An exposed phenylalanine stands out on a helical face of the target, a DUF2867 domain-containing protein from Actinokineospora. Tryptophans and aliphatic side chains lie nearby, with a row of arginines farther along. The binder is a 94-residue, three-helix minibinder. All structures and binding outcomes here are computational predictions, not measurements.

Target sequence: MENELFGRPGRYAMRVDVPARGARLDLDGLGGDLCWYGLAWLWRLRILIGRLFGERLRLHRPDAVTVGSTVDWWTVASVDDTHLVLHTDQWFTGEAWLGYRIEDGVLTQVGALRPNGVIGRVYWWAVYPIHFVVFRVMARRQARRSR

Starting binder, the first baseline: SSAPSEEELRALNRAYSPRLRAIAEEAPNVEVAEAALALYARVLERVIEVFREEEEEEGEDEEDRRLERFLRAHLPIVRDALARARARRRRESQ

Structure prediction before any mutation:
């Protein structure tokens, strides 16, 4: 999973690379609010849109970030000092992954979607243009937090 | 390492233009289409603002310039679709 996610992005994935400030991810402070993502206002809008489709996303900060921990609507699929993979099946648009990896002074962020039919495919392409910038802002936030 | 090229971004905008136009002209509910396009335009405007603020703090590189050019070209495409939806709404409200 980790190698597949951080490899060449497929059709419903987007990868961004930015310089890292440190060699390790800062896993403290994940979840419980929208600020750790970067662009909290946009995530608030995403949550509101999802409610129109029956989503009931909740915020949550785990005591520890380990495999199986809940970070907001994400479940930690894998984690160590240099990578984190988050997975959710709670989105109306389909299954989603958000991954971070630091390697050789570079932080890589990947977002991926397994679309839920036509709705998921339409959603992905509708938001695709702004995600180039959104992902860079999010990645730079995590890069600034790196240790 | 795999940021889209300038040509790939231009091709993306060329692909979006007719699809956004079709939404404006053919969606079953013109009021919903107009609202969605208006919201999308407002979000896009704000994202561009935030990106420029980020550039002031972080410095600007070539990828940042390329993505900004892309979004600034995308915005008129969305606004054109919005204008078409508004014109259609006026015709259908008669």
């Amino acid at each position: 999973m980790e190698n597949e996610l951080f490899g060449r992005p497929g059709r419903y994935a987007m990868r961004v690379d930015v310089p890292a400030r440190g060699a390790r991810l800062d896993l403290d402070g994940l979840g419980g609010d929208l600020c750790w993502y970067g662009l909290a206002w946009l995530w608030r809008l995403r949550i509101l849109i999802g409610r129109l489709f029956g989503e009931r996303l909740r915020l949550h900060r785990p005591d520890a970030v380990t495999v199986g921990s809940t970070v907001d609507w994400w479940t930690v699929a894998s984690v160590d000092d240099t990578h984190l993979v988050l997975h959710t099946d709670q989105w109306f648009t389909g299954e989603a992954w958000l991954g971070y990896r630091i390697e050789d002074g570079v932080l890589t962020q990947v977002g991926a979607l397994r679309p839920n039919g036509v709705i998921g495919r339409v959603y992905w392409w509708a938001v695709y243009p702004i995600h180039f910038v959104v992902f860079r802002v999010m990645a730079r936030r995590q890069a600034r937090r790196s240790r | 390492s795999s940021a889209p090229s300038e040509e790939e971004l231009r091709a993306l905008n060329r692909a979006y233009s007719p699809r956004l136009r079709a939404i404006a002209e053919e969606a079953p509910n013109v009021e919903v289409a107009e609202a969605a396009l208006a919201l999308y335009a407002r979000v896009l405007e704000r994202v561009i603002e935030v990106f420029r603020e980020e550039e002031e703090e972080e410095g600007e590189d070539e990828e940042d310039r390329r993505l900004e050019r892309f979004l600034r070209a995308h915005l008129p495409i969305v606004r054109d679709a919005l204008a078409r939806a508004r014109a259609r709404r006026r015709r259908e409200s008669q």

## Variant 1: Around the phenylalanine

P4W+F70L is predicted to weaken binding severely. In the baseline, binder P4 in the N-terminal loop and F70 on helix 3 both lie against target F132, with F70 also covering P129. The model cannot place the variant reliably, so crowding by the tryptophan and lost aromatic surface at 70 are only possibilities. Both mutations are dropped.

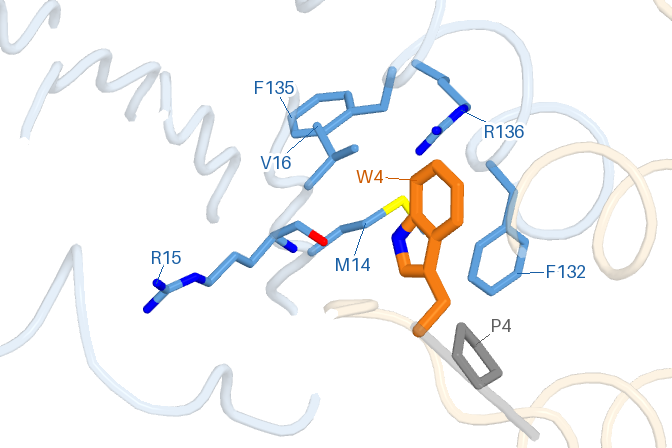
P4W near target F132 and R136, with the old side chain gray, the new one orange and target residues blue. Throughout, dashed lines are the polar contacts of just the one model drawn; the text counts only contacts that most of the models share.

## Variant 2: Helices 1 and 2

L12Q+V43I underperforms in silico, and the baseline stands. Binder L12 spans target Y128 and F132, whereas glutamine keeps only Y128. Isoleucine at 43 reaches target L45, which valine only brushes, and binder R19 and I23 gain contact with target W125. Losing nonpolar cover on F132 may outweigh these gains.

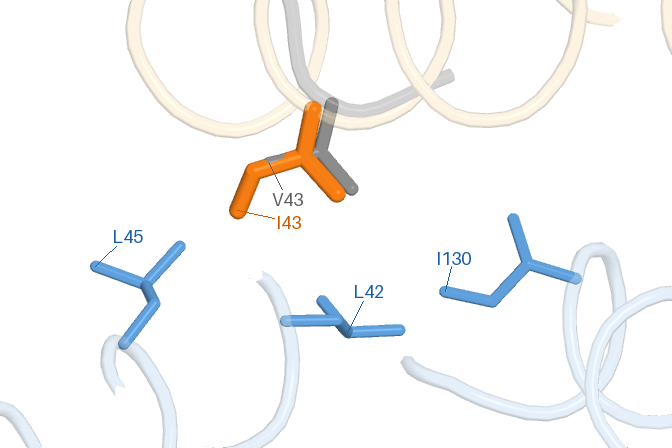
V43I beside target L42, L45 and I130.

## Variant 3: Moving a tyrosine

With Y16D+V43Y, predicted binding is far weaker, and the pair is discarded. Binder Y16 rests on target W125 and P129 and hydrogen-bonds to the W125 backbone. Aspartate is probably too short and polar for that job, while tyrosine may overfill the space at 43. No dependable complex emerges to test either idea.

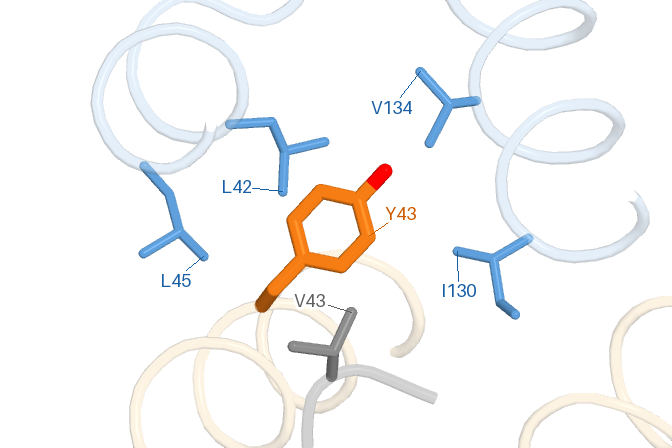
V43Y with target L42, L45, I130 and V134.

## Variant 4: Facing the arginines

E54D+E63M is expected to reduce affinity and is not kept. Binder E54 pairs with target R144, and aspartate retains that salt bridge while adding R140. Methionine at 63, however, gives up glutamate's salt bridge to target R136 and hardly meets it at all. The missing charge is a plausible cause.

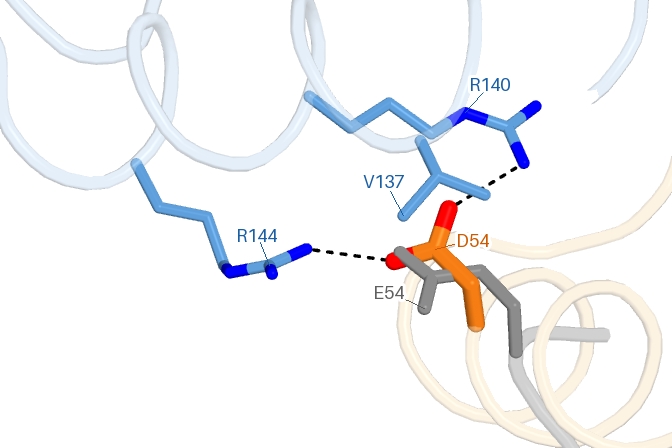
E54D near target V137, R140 and R144.

## Variant 5: Exchanging acids

D61E+E63D is predicted to be very harmful, leaving the baseline unchanged. Both binder positions form salt bridges with target R136 before and after the exchange. Binder F70 slips off target F132, but the contacts do not account for so large an effect.

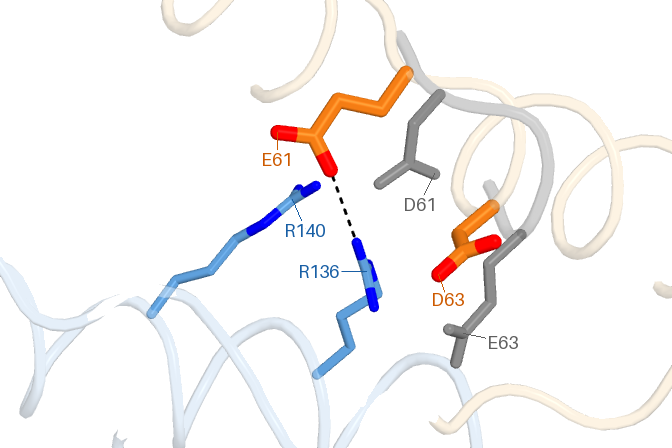
D61E+E63D beside target R136 and R140.

## Variant 6: Rearranging aromatics

Y16F+Y40I+V47W underperforms badly in silico and is set aside. Phenylalanine lacks the hydroxyl that binder Y16 offers the target's W125 backbone. On helix 2, Y40 only skims the target, while V47 sits against target W41 and V133, where tryptophan might not fit. The variant's placement is too uncertain to separate these effects.

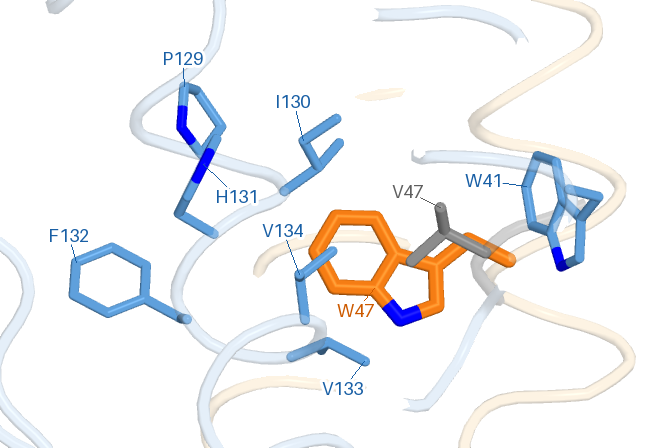
V47W, laid onto the earlier design's pose, among target W41, I130, V133 and their neighbors.

## Variant 7: The loop and helix 3

P4L+H74F is predicted to strengthen binding and becomes the baseline. Leucine keeps the proline's contact with target F132, and phenylalanine keeps the histidine's with target P129, although binder F70 leaves F132. With the same partners at both mutated positions, one reasonable inference is that a nonpolar ring suits the proline surface better than an imidazole does.

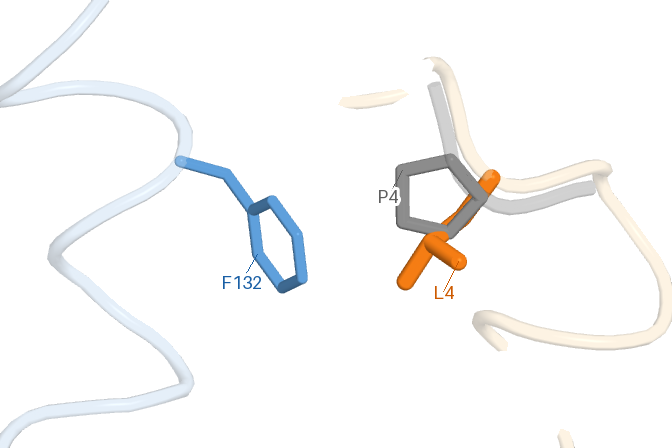
P4L next to target F132.

## Variant 8: The N-terminus and helix 2

S2N+V43T+F51L outperforms the baseline in silico and replaces it. Binder S2 hydrogen-bonds to the backbone of target R15, but asparagine only grazes that stretch. Threonine at 43 settles against target I130, and leucine at 51 preserves contact with target V133.

Elsewhere, binder E54 and E58 engage target R140, while binder V47 loses target W41 and binder L71 loses V133. Helix 2 may be seating better, though no single mutation can take the credit.

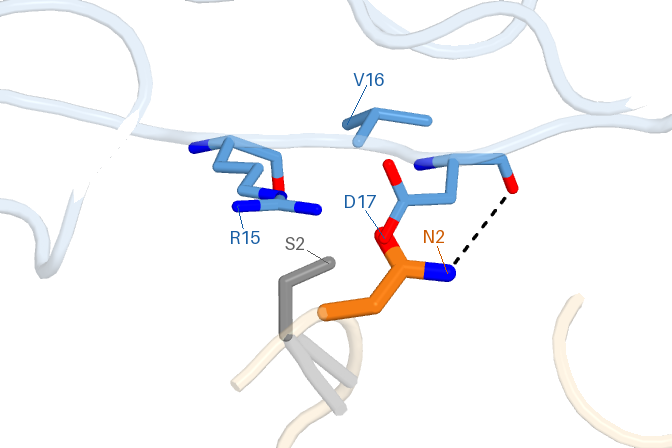
S2N alongside target R15, V16 and D17.

## Variant 9: Branching and ring size

L4I+Y16W is expected to reduce affinity sharply, so neither mutation stays. Isoleucine moves the branch point of the side chain facing target F132. Tryptophan replaces the tyrosine on target W125 and P129 with a larger ring lacking the hydroxyl. That could disrupt a close fit, but the model finds no convincing binding mode.

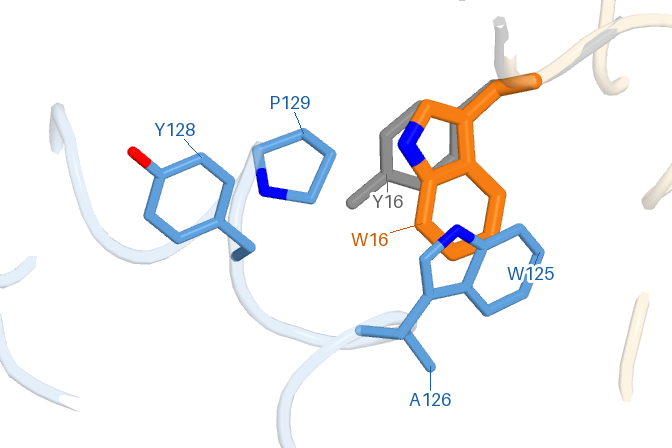
Y16W, laid onto the earlier design's pose, with target W125, A126, Y128 and P129.

## Variant 10: Two leucines

Predicted binding is stronger with L4P+L44V, which becomes the baseline. The restored proline still meets target F132, and binder L9 now joins it there. Shortening 44 loosens its contact with target I130, and binder Y40 also loses that residue. Better enclosure of F132 may compensate. The return to proline also suggests that leucine was not essential to the gain in variant 7.

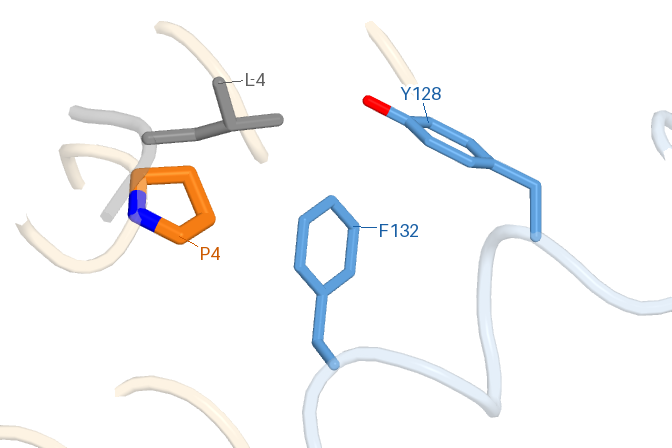
L4P near target Y128 and F132.

## Variant 11: Aliphatics on helix 1

L9I+Y16L is predicted to weaken binding greatly and is dropped. Isoleucine at 9 no longer holds target F132, and leucine at 16 retains target P129 but loses both the packing and the hydrogen bond to W125. Binder L12, R19 and L20 shed contacts too, suggesting that helix 1 is less well seated. New hydrogen bonds from binder N2 to target R15 do not make up for it.

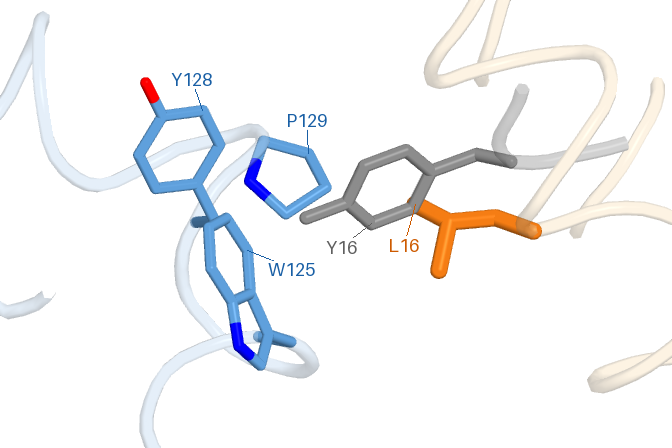
Y16L with target W125, Y128 and P129.

## Variant 12: Along helix 2

V44A+E54Q falls far below the baseline in silico and is not retained. Position 44 has only marginal contact with target I130 either way. Binder E54 lies on target V137 and bridges R140 and R144, whereas neutral glutamine loses both salt bridges, even as binder E58 picks up one with R140. Lost charge is a likely contributor, though alanine could also loosen the binder's own core.

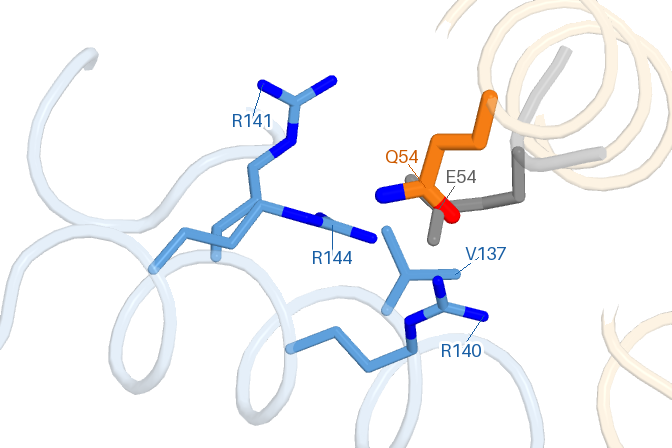
E54Q near target V137, R140, R141 and R144.

## Variant 13: Helices 1 and 3

I23L+F70M is predicted to be harmful, and the baseline holds. Binder I23 touches target W125, but leucine makes no lasting contact. Methionine at 70 still covers target P129. Binder R19 also leaves W125, and L9 and L12 leave target F132, so the cost may lie in how helix 1 sits.

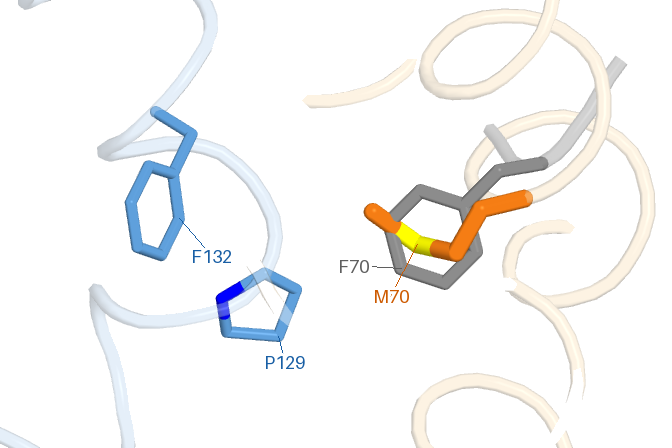
F70M beside target P129 and F132.

## Variant 14: The N-terminus and helix 1

For S1V+L12K, predicted binding is much weaker, and both mutations are discarded. Valine loses the faint contact of binder S1 with target D17. Lysine at 12, like glutamine earlier, keeps target Y128 but not F132, and binder L9 loses F132 as well. Together, the two variants suggest that this position needs a nonpolar side chain.

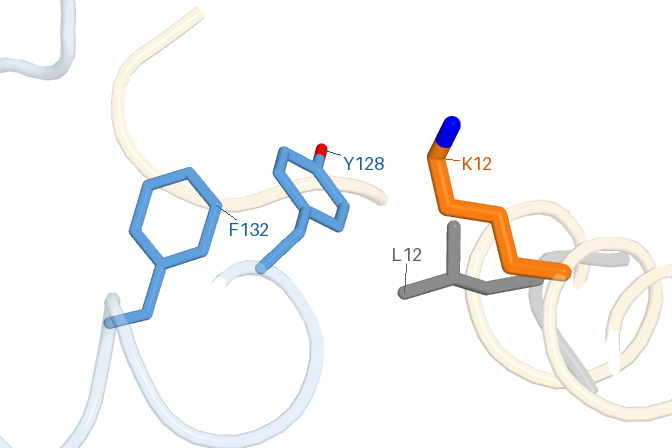
L12K with target Y128 and F132.

## Variant 15: Both flanking helices

R19I+D64E+L67Y is expected to reduce affinity substantially and is not adopted. On helix 3, glutamate at 64 preserves the salt bridges to target R136 and R140, and tyrosine at 67 keeps leucine's partners, target F132 and V133. Isoleucine at 19 loses arginine's contact with target W125, while binder Y16 stops packing there and L9 and L12 lose F132. Either the shorter residue at 19 or the bulkier ones on helix 3 could be displacing helix 1.

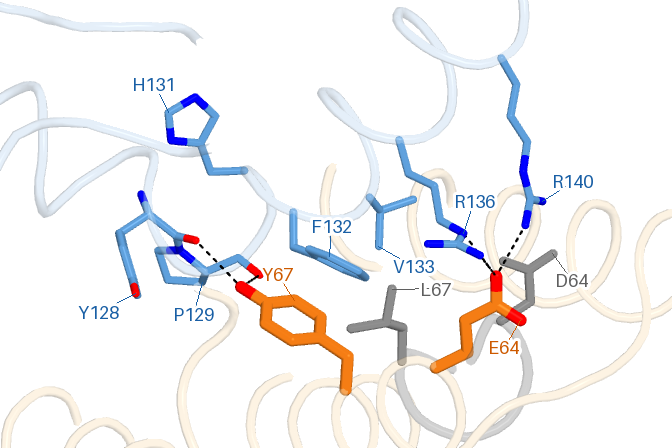
L67Y+D64E among target F132, V133, R136, R140 and their neighbors.

## Variant 16: Two reversions

T43V+F74H underperforms in silico, so threonine and phenylalanine stay. Binder position 43 lightly contacts target L42, L45 and I130 in both designs, and 74 remains on target P129. Binder I23 loses target W125, and Y40 loses its packing and hydrogen bond to target A126. At least one of the two reversions appears costly, but the pair cannot tell us which.

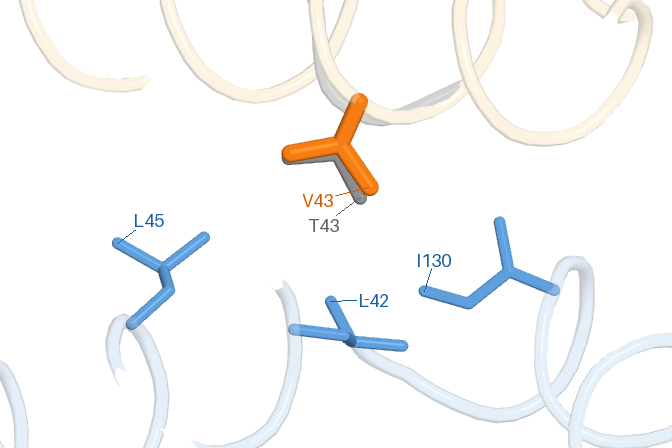
T43V near target L42, L45 and I130.

## The resulting design

The best design is variant 10, which differs from the start by S2N+V43T+L44V+F51L+H74F. Its predicted binding is far stronger than the starting binder's, and its interface is modelled with confidence.

Final sequence: SNAPSEEELRALNRAYSPRLRAIAEEAPNVEVAEAALALYARTVERVIEVLREEEEEEGEDEEDRRLERFLRAFLPIVRDALARARARRRRESQ

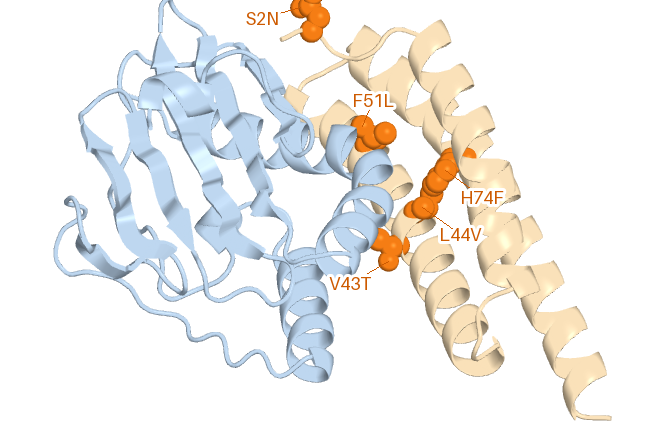
The final complex, with the target pale blue, the binder pale orange and side chains that differ from the start as orange spheres.

## What this target wants

The predictions favor nonpolar cover around target F132, supplied by binder P4, L9, L12 and L67. They favor tyrosine at binder 16, packing against target W125 and P129 and hydrogen-bonding to the W125 backbone, with R19, L20 and I23 alongside. Binder F70 and F74 cover P129, Y40 meets target A126, and modest side chains (T43, V47 and L51) suit the surface around target I130 and V133. Target R136, R140 and R144 call for the acids at binder 54, 58, 61, 63 and 64.

Every variant changes several residues, so these preferences remain inferences. With that caveat, the predictions argue against replacing Y16, making 12 polar, putting large aromatics at 4, 43 or 47, and neutralizing 54 or 63. Even exchanging the acids at 61 and 63 is disfavored, so side-chain length may matter there as well as charge.